# Designing a nanobody against a glyoxalase/fosfomycin resistance/dioxygenase domain-containing protein

Target: MSKPETVDEKQAAPMAPFHLAVPVHSMKEAKHFYGTILALQEGHGTTQYQIYNMWGHQLVIHDAGPTYRCLDLPVAHDEIPMPHFGVCLSVPEFQWLAKHLTTQRVTFHIKPHVRYEGTHGEQWKMFLKDPSGNNLEFKALRDATKLLAKYDV

Starting nanobody, numbered sequentially along its chain: QVQLVESGGSLVQPGGSLRLSCAASGRTYNLIAMGWFRQAPGKEREFVAAIRFGRGTKNYADSAKGRFTLSRDNTKNTVYLQMNSLKPDDTAVYYCAAQIMHFRVNTEEYYLYWGQGTQVTVSS

Backbone model:
């Protein structure tokens, strides 16, 4: 038998997709936001919920009735809205998405911007709200290998 | 994060056939469609054909219908453009492109990733 390559050095499989379900107050308005404005591919759905392909992860919106609004739980640091969800994109993907959303005249809760510019910790961020007030964050790291790094910038 | 590499462009005589390949590498699970565009000298780049990855729906420009066939090898993230009955008017640089959002496939502004192109020349 030839010497096997070490199992811990073989090509990493794609990460398991993350799954998230969020409530929405209007399926019509939410489908416009996620399916048209964000242009996410739709999966299976009914009148009560809709699955979206969110850059390889599964997002499900659920009809929560017309009075649902996301509670605004401000975090003192940099006024980051909570809770929030989103995807860490490559820098080119982030910039392209930001340009698209600007062309669509989306109102950003926090406009696209860069932090720690010029350093190894350089990152891009933007925040927007869906029609029910659910918070989305898109981010990109200059160095994608730093996703789980401890910051000491 | 995605790289597209075209291959297969060459010189062929009118009436000939040619098969172009486009291999996608990197974080390809973000891709939801791939397509081909072409640009002849002095002309604007135009749509040729595209395939959506979900249901495998294929779209062809009028100039390509009946002569060009698009196919995909899902296991290799590679799309192929089989071009038959080639005409001098098909002479162009052919570009592979990919979408990460669910837009119209015939509109080049909706493609984020682009290859460097492969030259196809159809002449006597």
């Amino acid at each position: 038998m030839s010497k096997p390559e070490t199992v811990d050095e073989k090509q990493a499989a794609p990460m398991a997709p993350f799954h998230l379900a969020v409530p929405v107050h209007s399926m019509k308005e939410a489908k416009h936001f996620y399916g048209t404005i964000l242009a996410l591919q739709e999966g299976h759905g009914t009148t009560q919920y809709q699955i979206y392909n969110m850059w390889g992860h599964q997002l499900v919106i659920h009809d929560a009735g017309p009075t649902y609004r996301c509670l605004d739980l401000p975090v003192a640091h940099d006024e980051i809205p909570m809770p929030h969800f989103g995807v860490c994109l490559s820098v080119p993907e982030f910039q392209w998405l930001a340009k698209h959303l600007t062309t669509q005249r989306v109102t950003f809760h926090i406009k696209p911007h860069v932090r720690y510019e010029g350093t190894h910790g350089e990152q891009w961020k933007m925040f927007l709200k869906d029609p029910s007030g659910n918070n989305l964050e898109f981010k990109a790291l200059r160095d994608a290998t730093k996703l789980l790094a401890k910051y000491d910038v | 994060q995605v790289q597209l590499v075209e291959s297969g462009g060459s010189l062929v005589q009118p009436g000939g056939s040619l098969r172009l390949s486009c291999a996608a590498s990197g974080r390809t699970y973000n891709l939801i469609a791939m397509g081909w565009f072409r640009q002849a000298p002095g002309k604007e780049r135009e749509f040729v054909a595209a395939i959506r990855f979900g249901r495998g729906t294929k779209n062809y420009a009028d100039s390509a219908k009946g002569r060009f066939t698009l196919s995909r090898d899902n296991t290799k993230n590679t799309v192929y453009l089989q071009m038959n009955s080639l005409k001098p008017d098909d002479t162009a640089v052919y570009y592979c492109a990919a979408q990460i959002m669910h837009f119209r496939v015939n509109t080049e502004e909706y493609y984020l990733y682009w290859g460097q192109g492969t030259q196809v020349t159809v002449s006597s």

All structures and outcomes here come from computation, not from measured binding.

## The interface around target W55 and W96

Problem: Is the binder with replacements Y29I and Y111F predicted to improve on the starting design?

Solution: No, it is a step backward. Binder Y29, in CDR1, packs against target G56, while binder Y111 only grazes target W96. The variant has no reliable pose, so the start remains the current lead.

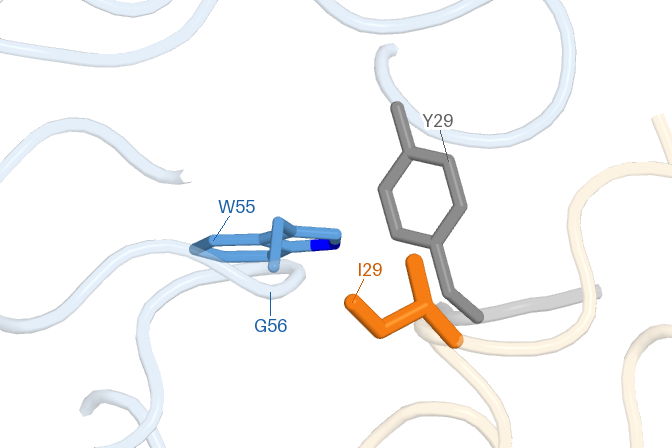
Y29I near target W55 and G56, with the old side chain gray, the new one orange and target residues blue. These views use one predicted model apiece and draw its polar contacts as dashes; the text goes by what most predictions agree on, which may be fewer bonds.

Problem: Is the N30Q, G54S, F103I variant a stronger predicted binder?

Solution: No, it is predicted to be weaker. Binder N30 hydrogen-bonds to target E93, and binder F103 lies against target A39, W96 and H100. A longer amide and a lost ring could disturb both sites, but no dependable pose emerges.

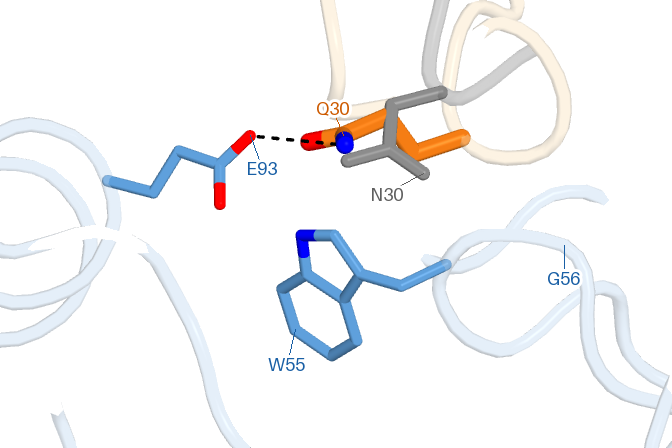
N30Q with target W55, G56 and E93.

Problem: Does the I32Q, Y110H, L112F variant retain less predicted affinity than the current lead?

Solution: Yes, the model gives it less, and its placement is uncertain. Of the three binder residues, only L112 makes substantial contact, with target E93 and W96. Phenylalanine may be too bulky there.

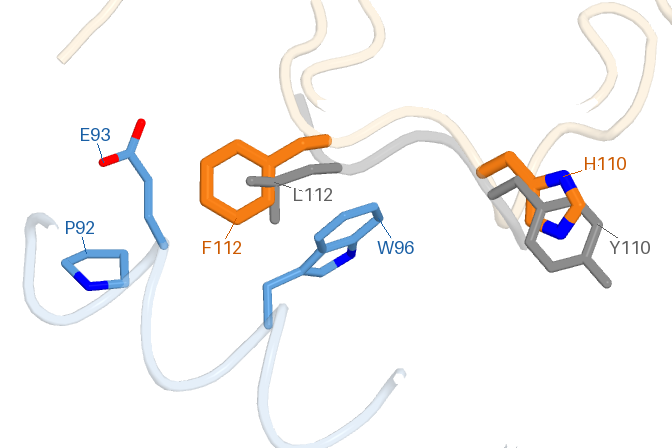
L112F and Y110H with target P92, E93 and W96.

Problem: Would the G54K, I100K, E109R variant be expected to bind less well?

Solution: Yes, less well in the prediction, with no trustworthy pose. All three replacements add positive charge. Binder I100 packs on target E93 and W96, where the cost of burying a lysine might outweigh its attraction to the glutamate.

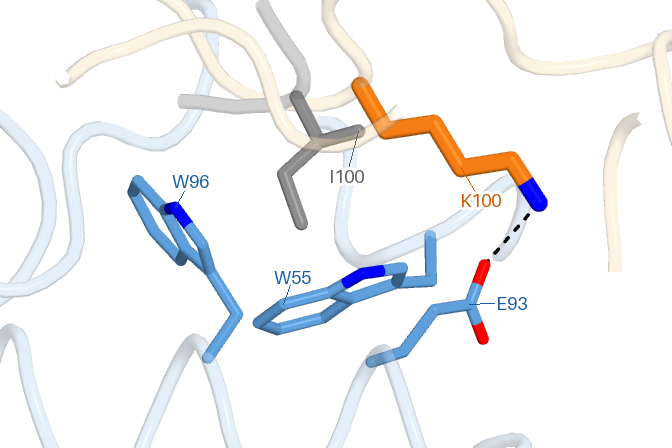
I100K with target W55, E93 and W96.

Problem: Would F53L, I100V and M101L be a predicted step backward?

Solution: Yes, modelled binding worsens. Binder M101 reaches target L38, A39, W96, L97 and H100, binder I100 sits on the same helical face, and binder F53 has no steady contact. The new pose is too uncertain to show which replacement matters.

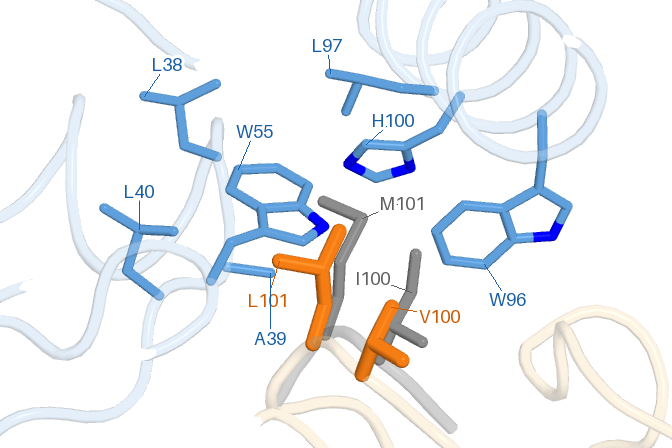
M101L and I100V with target L38, A39, W55, W96, L97 and H100.

## The loop carrying target A39 and Q41

Problem: Are N30I, M101L and H102N predicted to improve on the current lead?

Solution: Yes, and this variant becomes the current lead. Binder I30 gives up the hydrogen bond to target E93 but still packs on target W55, a natural partner for a hydrophobic side chain. Binder R27 now forms a salt bridge with target E93, while binder I100 loses contact with it.

Binder L101 packs on target A39, W55 and W96, and binder N102 keeps the backbone-to-backbone hydrogen bond with target A39. M101L also appears in the previous step, so its accompanying replacements evidently matter.

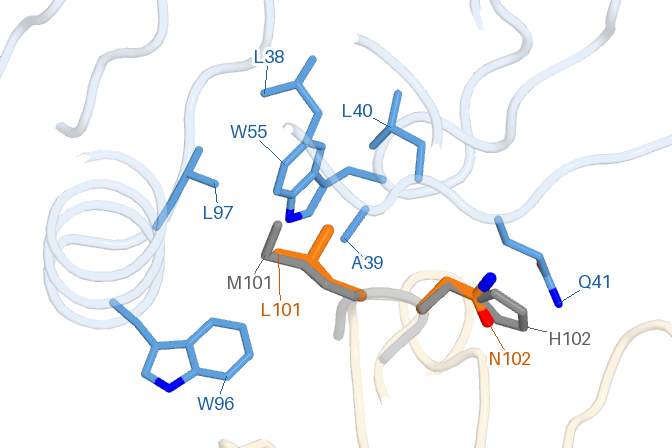
M101L and H102N with target L38, A39, Q41, W55 and W96.

Problem: Is the I32N, R55G, I100V, F103L variant a stronger predicted binder?

Solution: Yes, it is modelled as stronger, and all four replacements carry forward. Binder N32 adds a hydrogen bond to target Q41, and binder V100 packs on target W55 instead of W96. Binder L103 keeps target A39 and H100 but leaves W96, while binder position 55 still lacks steady contact.

Binder Y110 and Y113 gain packing on target H100 and E93, respectively. Smaller side chains may let CDR3 settle more closely.

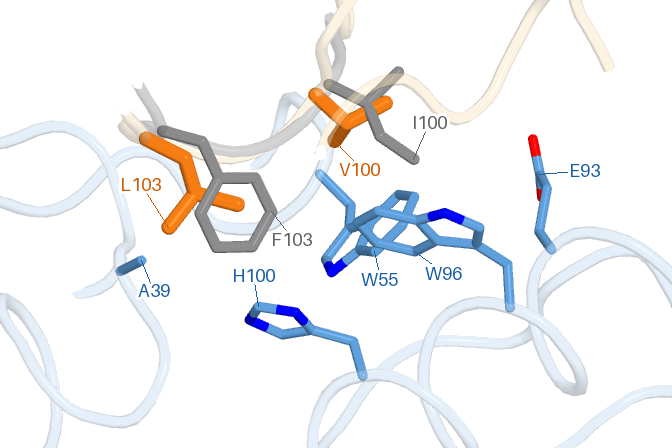
F103L and I100V with target A39, W55, E93, W96 and H100.

Problem: Does the Y29E, N32Y, L103V variant retain less predicted affinity?

Solution: Yes, far less in the model, and it finds no convincing pose. It puts a charge where binder Y29 packs on target P14 and G56, enlarges the partner of target Q41, and shortens the side chain against target A39 and H100. Any of these could hurt.

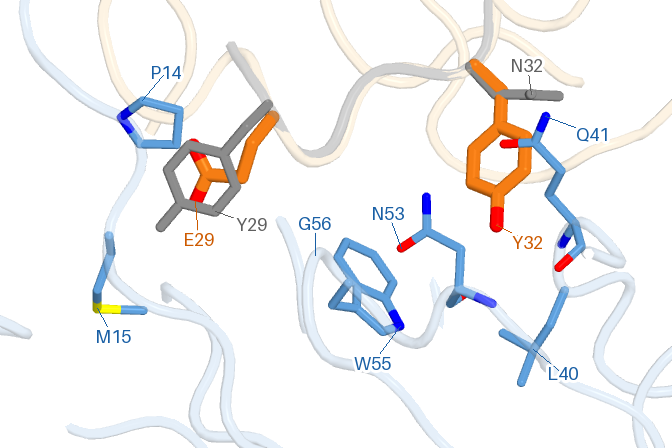
Y29E and N32Y, laid onto the earlier pose, with target P14, Q41, N53 and G56.

Problem: Would the Y29V, I30Q, L101Y variant be expected to bind less well?

Solution: Yes, it is predicted to bind much less well and cannot be placed reliably. Glutamine makes the contact with target W55 polar, tyrosine may crowd the space by target A39, W55 and W96, and valine removes the ring against target P14.

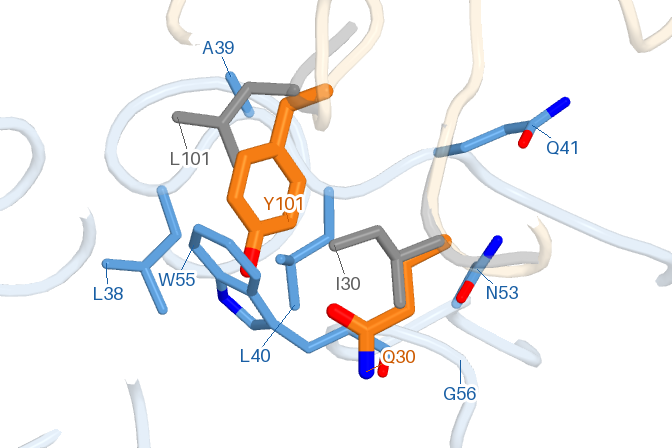
L101Y and I30Q, laid onto the earlier pose, with target L38, A39, W55 and G56.

Problem: Would N32I and N102D be a predicted step backward?

Solution: No, they are a step forward and give the new current lead. Restored binder I32 packs on target Q41 without the hydrogen bond, which therefore seems dispensable. Binder D102 keeps the backbone bond to target A39 and adds packing on target Q41, perhaps a snugger fit for that side chain.

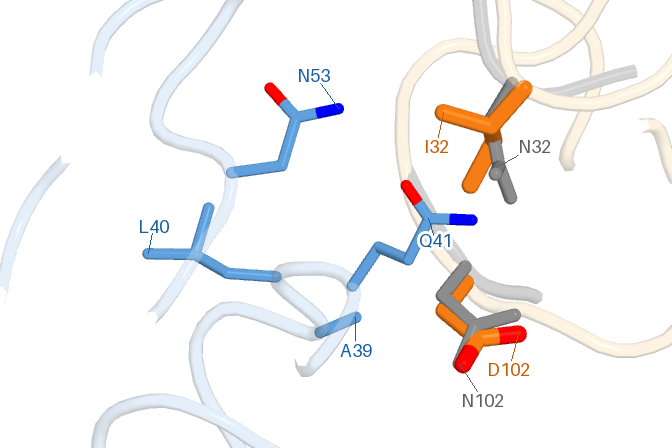
N102D and N32I with target A39, L40, Q41 and N53.

## The helix carrying target E93 and H100, and its surroundings

Problem: Are Y110F and Y113E predicted to improve on the current lead?

Solution: No, they are a large step backward, leaving the pose unresolved. Binder Y110 packs on target H100, and binder Y113 both packs on and hydrogen-bonds to target E93. Placing a glutamate beside that glutamate plausibly causes repulsion, though the lost hydroxyl at binder position 110 could also contribute.

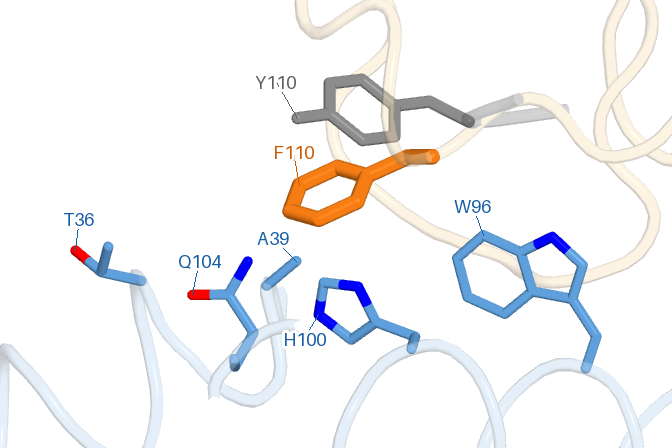
Y110F with target A39, W96, H100 and Q104.

Problem: Is the I32H, Y111F variant a stronger predicted binder?

Solution: No, it is computed to be much weaker. Binder H32 still packs on target Q41, and binder F111 brushes target W96 as the tyrosine does. Binder D102 loses its packing on target Q41, but that small change hardly explains so large a drop.

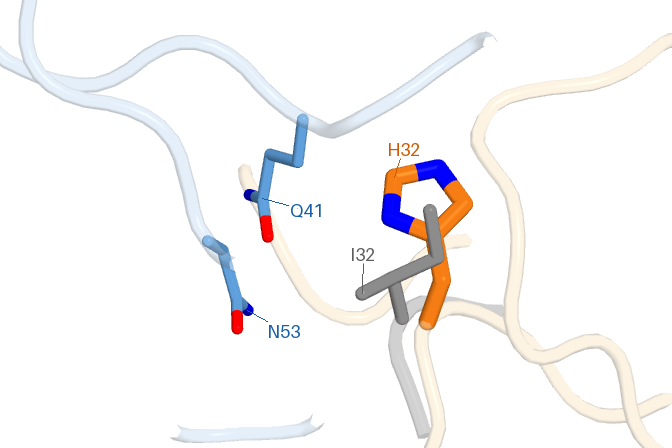
I32H with target Q41 and N53.

Problem: Does the R27Y, G54D, Y111L, L112P variant retain less predicted affinity?

Solution: Yes, the prediction leaves it far less, with no credible pose. Tyrosine cannot replace binder R27's salt bridge to target E93. Proline may also distort CDR3 where binder L112 packs on target W55, E93 and W96.

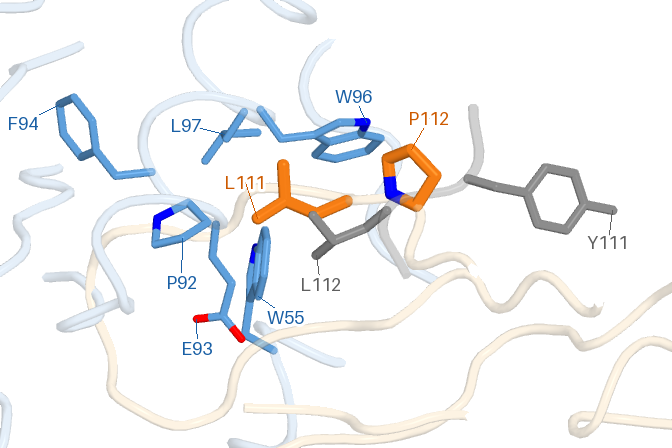
L112P and Y111L, laid onto the earlier pose, with target W55, E93 and W96.

Problem: Would the Y29W, D102G variant be expected to bind less well?

Solution: Yes, much less well in the model. Binder W29 packs on target A13 and P14, leaving G56. Binder G102 keeps the backbone bond to target A39 but has no side chain to lay against target Q41, so that bond alone appears insufficient.

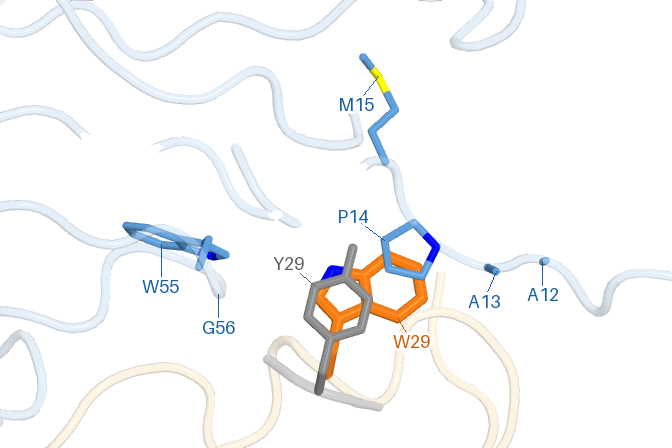
Y29W with target A13, P14, W55 and G56.

Problem: Would R27E, L103V, L112E and Y113R be a predicted step backward?

Solution: Yes, modelled binding worsens sharply and the pose becomes uncertain. Two neighbors of target E93 turn acidic, which the new arginine may be unable to offset. Valine also shortens the side chain facing target A39 and H100.

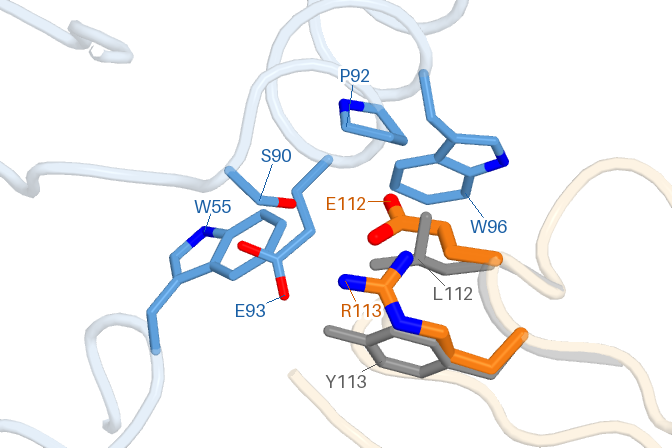
L112E and Y113R, laid onto the earlier pose, with target W55, E93 and W96.

## Target Q41 and the segment around target P14

Problem: Are I30M, L101M, D102Y and Y111H predicted to improve on the current lead?

Solution: No, they are a large step backward. Binder M30 keeps target W55, binder M101 regains target L38, L97 and H100, and binder Y29 gains contacts with target M15 and P17. However, binder Y102 loses target Q41, and binder R27 trades its salt bridge for a hydrogen bond to the backbone of target W55. Those losses may outweigh the broader packing.

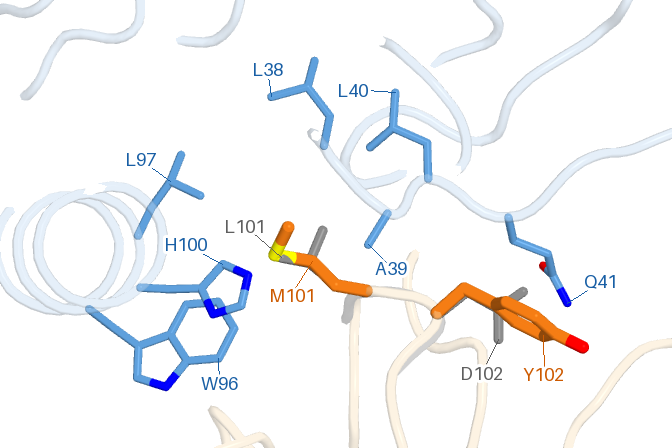
L101M and D102Y with target L38, A39, Q41, W96, L97 and H100.

Problem: Is the Y29M, D102F, L103N, Y110K variant a stronger predicted binder?

Solution: No, it is predicted to be far weaker. Binder F102 preserves the contacts with target A39 and Q41, but binder M29 loses target G56, and polar binder N103 and K110 only skim target H100. Binder R27 again loses its salt bridge. Extra packing by binder V100 and L101 apparently does not compensate.

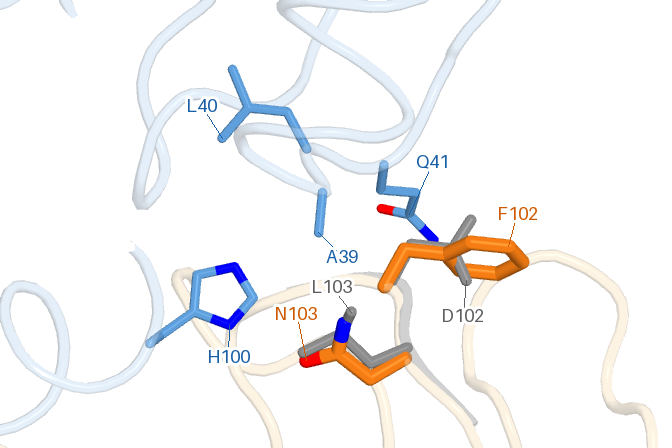
D102F and L103N with target A39, Q41 and H100.

Problem: Does the Y29H, E109I, L112Y variant retain less predicted affinity?

Solution: Yes, much less as computed, and it adopts a different pose. Binder H29 contacts target N53 and G56, binder I109 grazes target K3, and binder Y112 has no steady partner. Tyrosine may not fit the leucine's place against target W55, E93 and W96, consistent with the earlier phenylalanine variant.

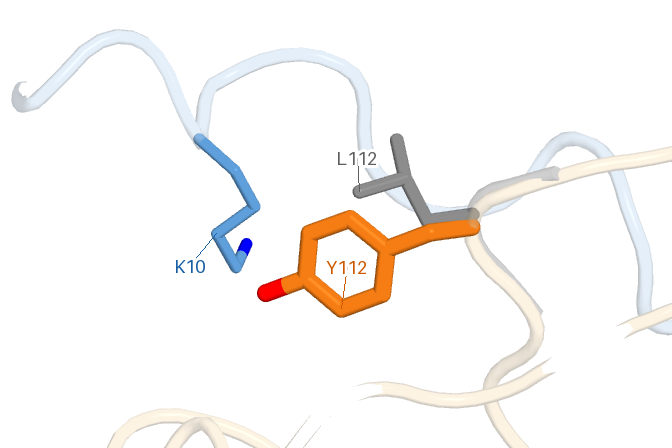
L112Y with target K10, the old binder laid onto the new pose.

## What the target favors

The best design comes from the N32I, N102D step. It carries N30I, R55G, I100V, M101L, H102D and F103L, has a confidently modelled interface, and is predicted to bind far better than the start.

Its sequence: QVQLVESGGSLVQPGGSLRLSCAASGRTYILIAMGWFRQAPGKEREFVAAIRFGGGTKNYADSAKGRFTLSRDNTKNTVYLQMNSLKPDDTAVYYCAAQVLDLRVNTEEYYLYWGQGTQVTVSS

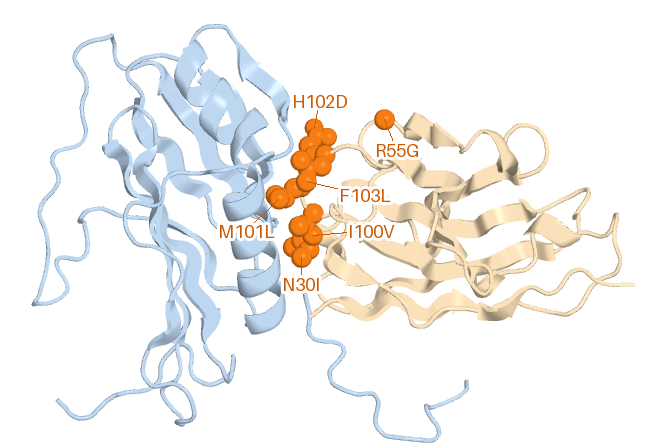
The final complex, with the target pale blue, the binder pale orange and side chains that differ from the start as orange spheres.

Every step combines replacements, so individual preferences are inferences. The predictions favor medium or small aliphatic side chains against the target's tryptophans and nearby surface: binder I30 and V100 on target W55, binder L101 on target A39 and W96, binder L103 on target A39 and H100, and binder L112 on target W55, E93 and W96.

They also favor polar anchors. Binder R27 and Y113 supply a salt bridge and a hydrogen bond to target E93. Binder D102 bonds through its backbone to target A39 and, with binder I32, packs on target Q41. Binder Y29 against target P14 and G56, and binder Y110 against target H100, add aromatic contacts.

The predictions argue against acids beside target E93, rings or proline at binder position 112, replacing binder Y29, and making the aliphatic contacts polar. They do not reward extra packing that comes with a lost salt bridge.